# Editing a nanobody against a halobacterial ester cyclase

The target is an ester cyclase from Halobacteria: MTDTTTRSDGAELAQRLIEEVWSKGQLEVIDEIVSEDYVDYFAGEPNVRGREGLKEYVTETRESFPDFGKDIEGLVVNGDSVALRFTATGTHEGEYGGIEPTGKEISFAGSIFFHIDDGEITATYESADMLGLMEQLDAV

Our starting nanobody, numbered sequentially along its chain, is: DVQLQASGGGSVQAGGSLRLSCVASQNISRFFILGWYRQVPGSQRERVALIFEDKSSYAGSVEGRFTISRDNAKNSIYLQMNNLKPEDSAVYYCRAFRRLSYWGQGTQVTVSS

The predicted pose of the binder on its target:
Amino acid sequence: MTDTTTRSDGAELAQRLIEEVWSKGQLEVIDEIVSEDYVDYFAGEPNVRGREGLKEYVTETRESFPDFGKDIEGLVVNGDSVALRFTATGTHEGEYGGIEPTGKEISFAGSIFFHIDDGEITATYESADMLGLMEQLDAV
Amino acid sequence: DVQLQASGGGSVQAGGSLRLSCVASQNISRFFILGWYRQVPGSQRERVALIFEDKSSYAGSVEGRFTISRDNAKNSIYLQMNNLKPEDSAVYYCRAFRRLSYWGQGTQVTVSS
């Protein structure tokens, strides 16, 4: 039987990262739920490391899209693993990768797989429709 | 954890040319946007050129004179600068972007009359 406490903790950690950190910009939550040894992988490659790297990543994203948010579309837990699908939304009001603000509202889908250890998120593996995002910004 | 090393700056008379290089510590094919920026002391950093897949865009002040390019095999981004003007004098920075920006340390370009 899977430990109910472990499942609840993992789902709660993932939900807090999405809702409190990404969607509300509450960076202090990172110190509570993310490991010092954390690594985020995007499309299979290391993207950011550690709590400070994640804070920078969230900050830079929300500078480009101040109303950035992710809506969880589905979530599953198995042991120390959590997986979710999301829809991200925002309004392009700040520079993003060199693209000057367009004022456009964007929406794109993605997924994140989480690894949990000792009550903290130690890794996230994300994939997202970046081509769709760039097309919405008329960048391709 | 991407390191970018910019080089190729220097002093040149107006009308001259320079080629800037930026070498990445990781495979540059993984980035969506690669670019060159410049900054004059006391001013904000401004976009000079971007590569977006196979498409390039340029600031109006450099279009027709500057060419951005990439060599994935050498993990390098280039800026060919022709017909240089004194107003092109600045520190030039390369940038790589996937979800987070990585910046080079800059290389000084000085164009004298």

All structures and binding effects here are computed predictions, not measurements.

## 1. Leu50Phe

The binder's Leu50, in CDR2, rests on the target's Gly98. Would Leu50Phe outcompete the starting design, our first reference? No, it would plausibly lose. The ring only grazes target Gly98 and Ile99, and binder Arg98 loses a hydrogen bond to the target's Pro46 backbone. Leucine seems the better shape.

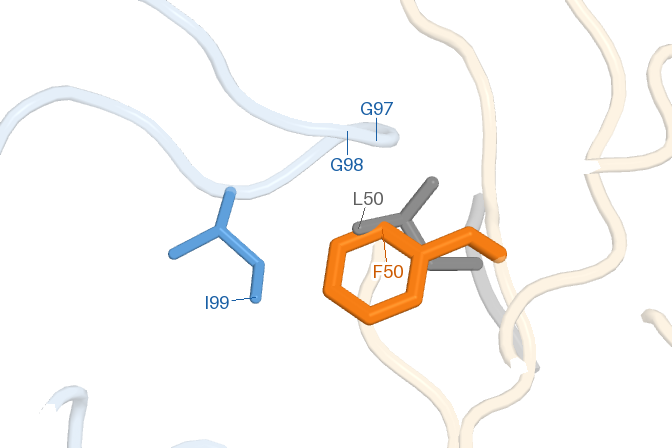
Leu50Phe, with the old side chain gray, the new one orange, and target Gly97, Gly98 and Ile99 blue. Each close-up shows one of several predicted models, with close polar atoms joined by dashes; the description keeps to bonds found in a majority of the models.

## 2. Ser101Asp

Ser101, in the binder's CDR3, just brushes target Glu60. Does the Ser101Asp mutant bind more tightly than the reference? No, predicted binding is far weaker. No reliable pose emerges, so we can only infer that an acid near Glu60 is repelled.

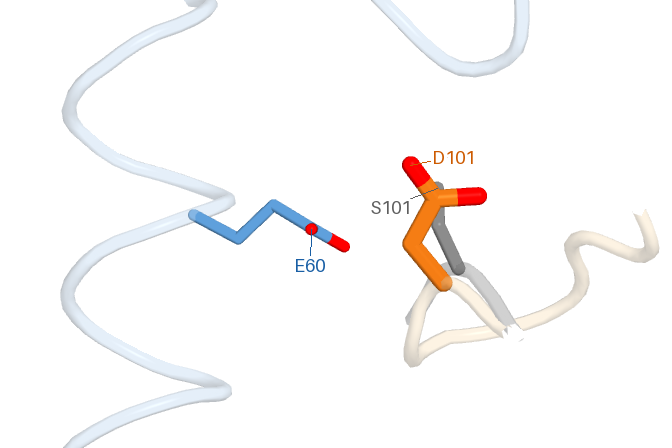
Ser101Asp laid onto the reference's pose, beside target Glu60.

## 3. Lys55His

In CDR2, Lys55 makes faint contact with target Val140. Does Lys55His help or hurt? It is predicted to hurt. Histidine settles against Val140, while binder Phe52 trades target Ala139 for Leu131 and binder Asp1 loses its salt bridge to target Arg49. These mixed changes offer no clear explanation.

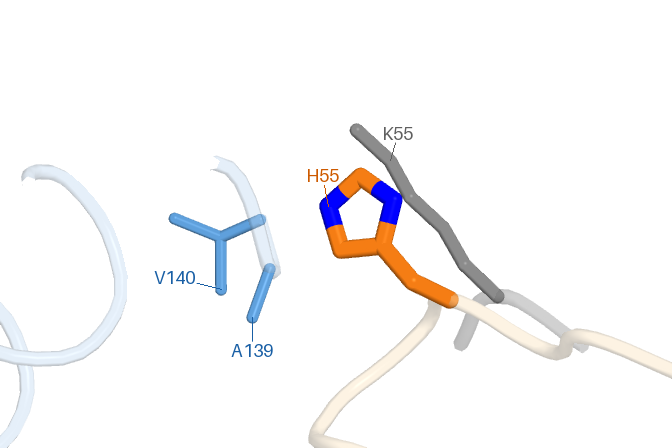
Lys55His beside target Ala139 and Val140.

## 4. Leu100Glu

Leu100, in CDR3, lies against target Glu56 and Glu60. Would Leu100Glu outcompete the reference? No, we expect it to lose badly. The mutant cannot be placed with confidence. Probably leucine can lean on the glutamates' carbon stems, whereas another carboxylate is repelled.

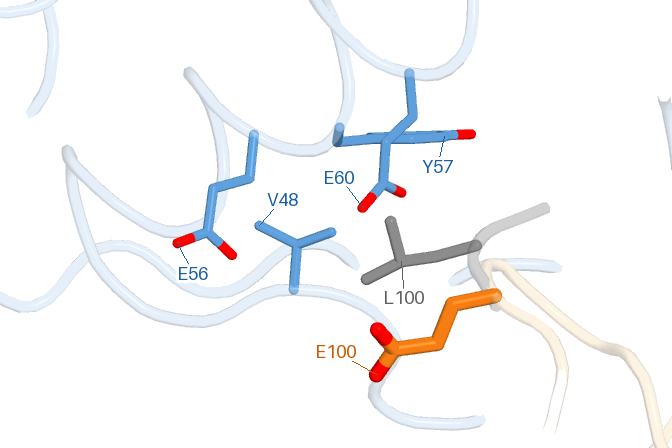
Leu100Glu among target Val48, Glu56, Tyr57 and Glu60.

## 5. Arg99Gly

Arg99, in CDR3, packs against target Phe42, Tyr57 and Met130, hydrogen-bonds to Tyr57 and forms a salt bridge with Glu126, while lying near the target's positive Lys70. Does Arg99Gly bind more tightly? Yes, predicted binding is tighter, and this mutant becomes the reference.

Glycine scarcely meets the target, but binder Gln26 and Arg98 gain hydrogen bonds to the target's Pro46 backbone and Asn47, respectively. Perhaps fitting a bulky charge here costs more than its contacts repay, and glycine lets the loop settle.

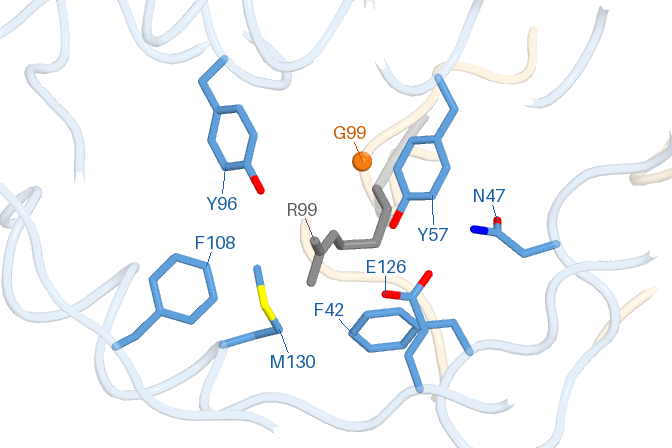
Arg99Gly amid target residues including Phe42, Tyr57, Glu126 and Met130.

## 6. Phe97Arg

The CDR3 residue Phe97 sits on target Tyr96 and Gly97. Does Phe97Arg help or hurt? In the prediction it hurts greatly. There is no dependable pose to inspect, but a flexible, charged chain is probably a poor substitute for a flat, nonpolar ring.

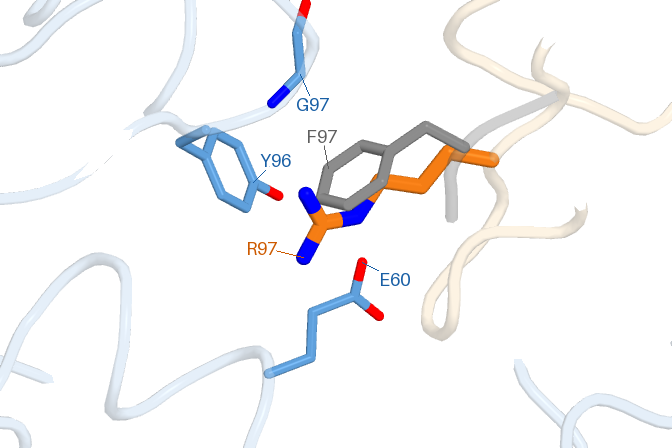
Phe97Arg near target Glu60, Tyr96 and Gly97.

## 7. Lys55Ala

Binder Lys55 now rests on target Val140 and hydrogen-bonds to its backbone. Would Lys55Ala outcompete the reference? Plausibly not; they look evenly matched, and lysine stays. Alanine still touches Val140, which suggests that the hydrogen bond brings little net benefit.

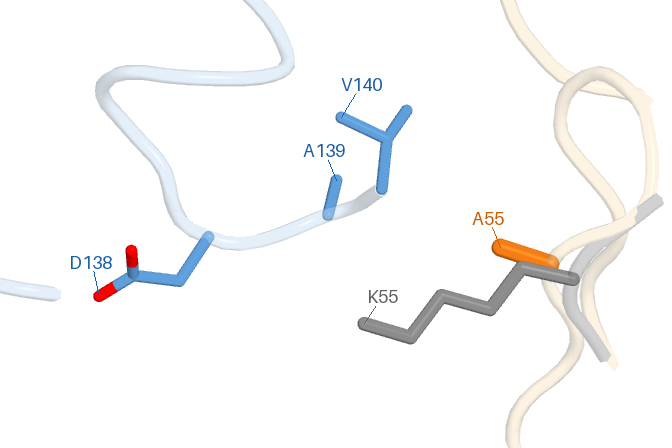
Lys55Ala beside target Asp138, Ala139 and Val140.

## 8. Arg95Leu

Arg95, in CDR3, forms a salt bridge with target Glu95 and presses on target Gly97. Does Arg95Leu bind more tightly? No, computed binding is essentially unchanged, so the reference stands. Leucine keeps the Gly97 contact while other contacts shift, so the salt bridge appears dispensable.

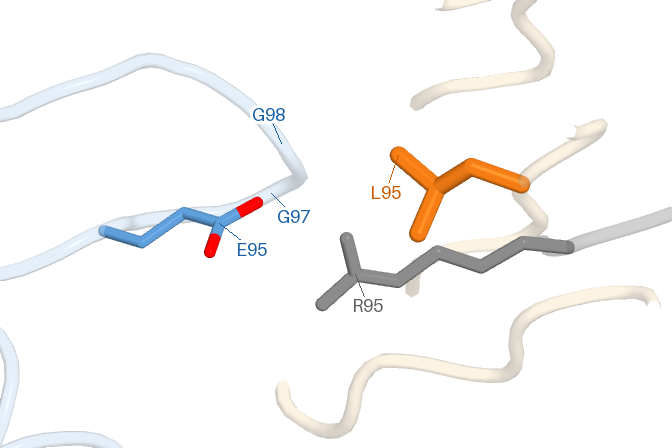
Arg95Leu near target Glu95, Gly97 and Gly98.

## 9. Lys55Tyr

Return to binder Lys55, with its packing and backbone hydrogen bond at target Val140. Does Lys55Tyr help or hurt? It is predicted to help, and joins Arg99Gly in the reference.

Tyrosine lies against Val140. Binder Arg30 gains hydrogen bonds to the target backbone at Pro46 and Asn47, as binder Gln26 and Arg98 lose theirs to Pro46. The broad ring may cover valine better, but histidine and alanine touch it too, so that contact alone cannot explain the gain.

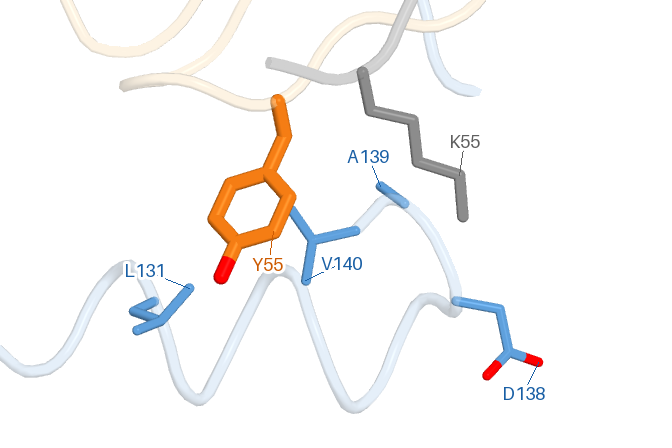
Lys55Tyr with target Leu131, Asp138, Ala139 and Val140.

## 10. Gly99Asn

Binder Gly99 only skims target Tyr57 and Glu60. Would Gly99Asn outcompete the reference? No, it is expected to lose by a wide margin. Asparagine meets Tyr57 and hydrogen-bonds to target Asn47, but binder Arg30 loses its bond to the Asn47 backbone and binder Leu100 leaves Tyr57. A side chain here may displace more useful contacts.

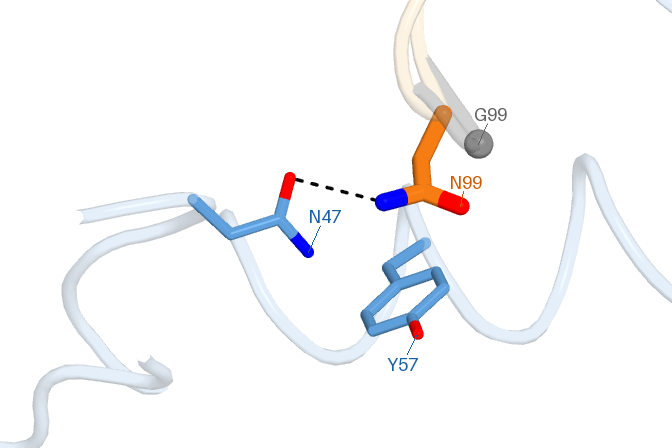
Gly99Asn beside target Asn47 and Tyr57.

## 11. Leu100Tyr

Binder Leu100 currently leans on target Glu56 and Tyr57. Does Leu100Tyr bind more tightly? No, modelled binding is weaker. Tyrosine keeps both contacts, reaches target Val48 and hydrogen-bonds to Glu56, yet binder Arg30 loses its bonds to the target backbone. The ring may be too bulky to sit comfortably.

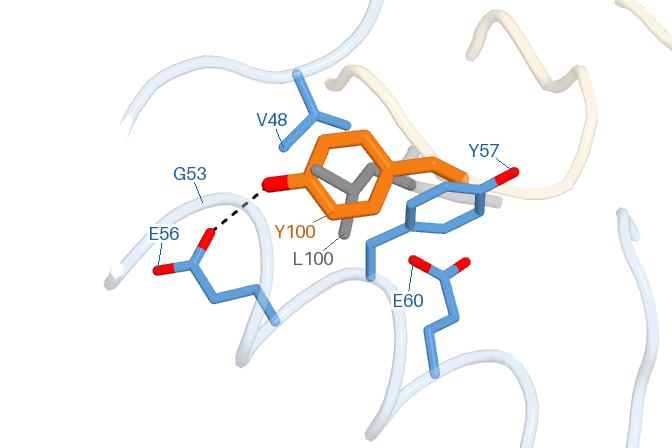
Leu100Tyr among target Val48, Gly53, Glu56, Tyr57 and Glu60.

## 12. Arg98Met

Arg98, in CDR3, lies against target Phe42 and Asn47. Does Arg98Met help or hurt? By prediction it helps, and the edit is carried into the reference. Methionine keeps only the Phe42 contact. It plausibly gives that ring a nonpolar partner without the cost of pulling a charge out of water.

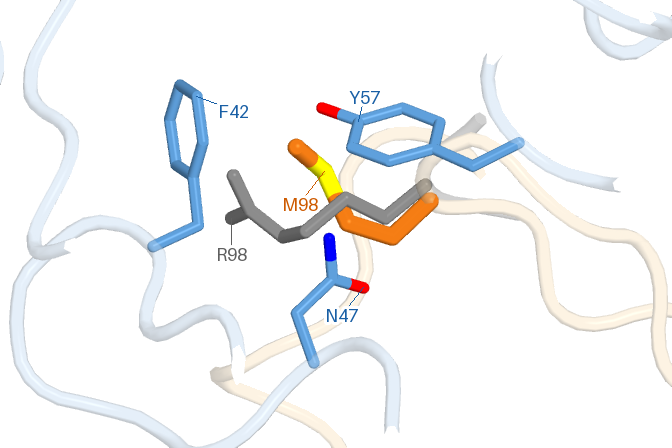
Arg98Met near target Phe42, Asn47 and Tyr57.

## 13. Gly99Arg

With methionine next door, binder Gly99 still hardly reaches target Tyr57 and Glu60. Would the reversion Gly99Arg outcompete the reference? No, it is predicted to lose heavily. Arginine regains its hydrogen bond to Tyr57 and its salt bridge to target Glu126. As with asparagine, the added bonds apparently cannot pay for the bulk or lost backbone freedom.

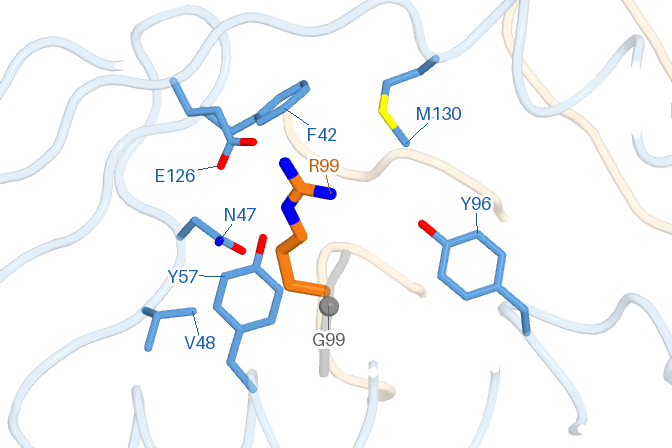
Gly99Arg amid target residues including Phe42, Asn47, Tyr57 and Glu126.

## 14. Leu100Tyr

In the reference carrying Met98, binder Leu100 touches target Val48, Glu56 and Tyr57. Does Leu100Tyr bind more tightly in this setting? No, computed binding is much weaker. Tyrosine again hydrogen-bonds to Glu56 but misses Val48, while binder Arg95 and Ser101 gain polar contacts with target Glu60. A poor fit for the larger ring would account for both attempts.

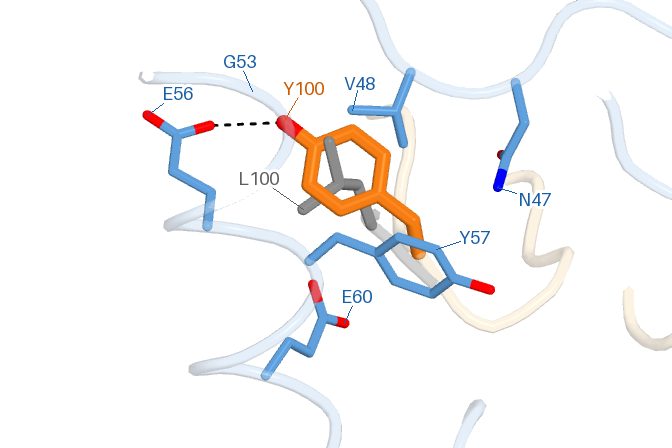
Leu100Tyr among target Asn47, Val48, Gly53, Glu56, Tyr57 and Glu60.

## 15. Phe97Val

Binder Phe97 still covers target Tyr96 and Gly97. Does Phe97Val help or hurt? It hurts predicted binding severely. Valine loses Tyr96 and barely reaches Gly97, and binder Phe32 comes off target Met134. Being nonpolar seems insufficient without the ring's reach and flat face.

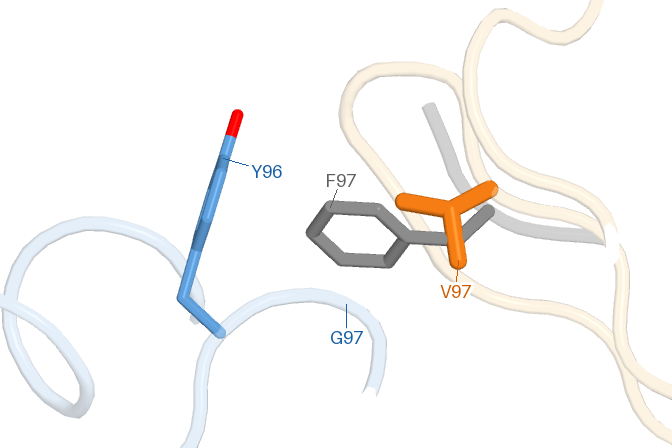
Phe97Val beside target Tyr96 and Gly97.

## 16. Arg95Asn

Binder Arg95 retains its salt bridge to target Glu95 and its contact with target Gly97. Would Arg95Asn outcompete the reference? No, we expect it to fall far behind. Asparagine finds no lasting contact, and binder Leu50 slips off target Gly98. Since leucine is tolerated in an earlier reference, lost packing is a likelier cause than lost charge.

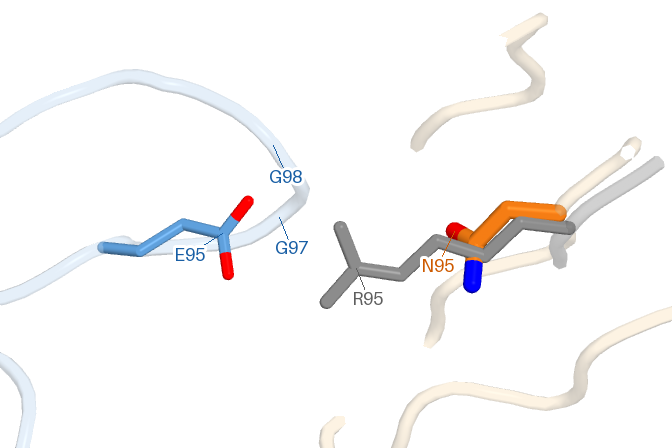
Arg95Asn near target Glu95, Gly97 and Gly98.

## 17. Tyr102Asn

Tyr102, in CDR3, lightly touches target Asn47. Does Tyr102Asn bind more tightly? No, predicted binding is weaker. The new side chain has no consistent partner on the target, although binder Met98 picks up contacts with Asn47. The contacts do not really explain this loss.

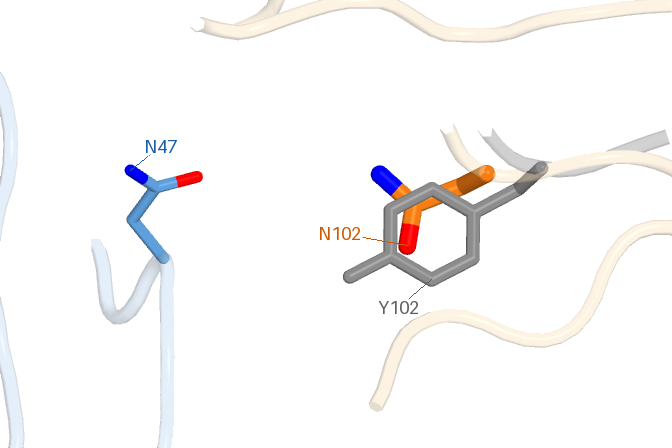
Tyr102Asn beside target Asn47.

## What does this target want?

The best design is Lys55Tyr+Arg98Met+Arg99Gly, predicted to bind far better than the start, with a confidently modelled interface: DVQLQASGGGSVQAGGSLRLSCVASQNISRFFILGWYRQVPGSQRERVALIFEDYSSYAGSVEGRFTISRDNAKNSIYLQMNNLKPEDSAVYYCRAFMGLSYWGQGTQVTVSS

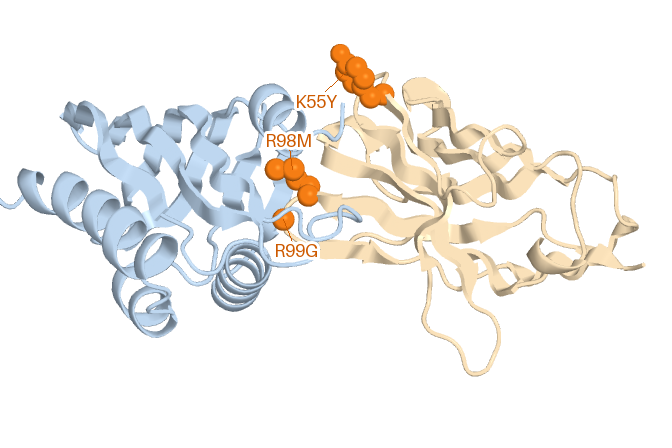
The final complex, with the target pale blue, the binder pale orange and the side chains that differ from the start as orange spheres.

The predictions favor a largely nonpolar grip. In CDR3, that means an aromatic ring at 97 against target Tyr96 and Gly97, methionine at 98 against target Phe42, glycine at 99, and leucine at 100 against target Val48, Glu56 and Tyr57. Position 95 appears to need a side chain that packs against target Gly97, as arginine and leucine do, and 102 prefers tyrosine to asparagine.

In CDR2, they favor leucine at 50 on target Gly98 and tyrosine at 55 on target Val140. Binder Phe32, Ile33 and Phe52 gather around target Met134, and binder Arg30 hydrogen-bonds to the target backbone at Pro46 and Asn47, though no edit tests these positions.

The predictions disfavor acids at 100 and 101 near the target's glutamates, arginine or asparagine at 99, rings in place of the leucines at 50 and 100, histidine at 55, asparagine at 95, and giving up the ring at 97. On this surface they tend to reward a comfortable fit over an extra hydrogen bond or salt bridge.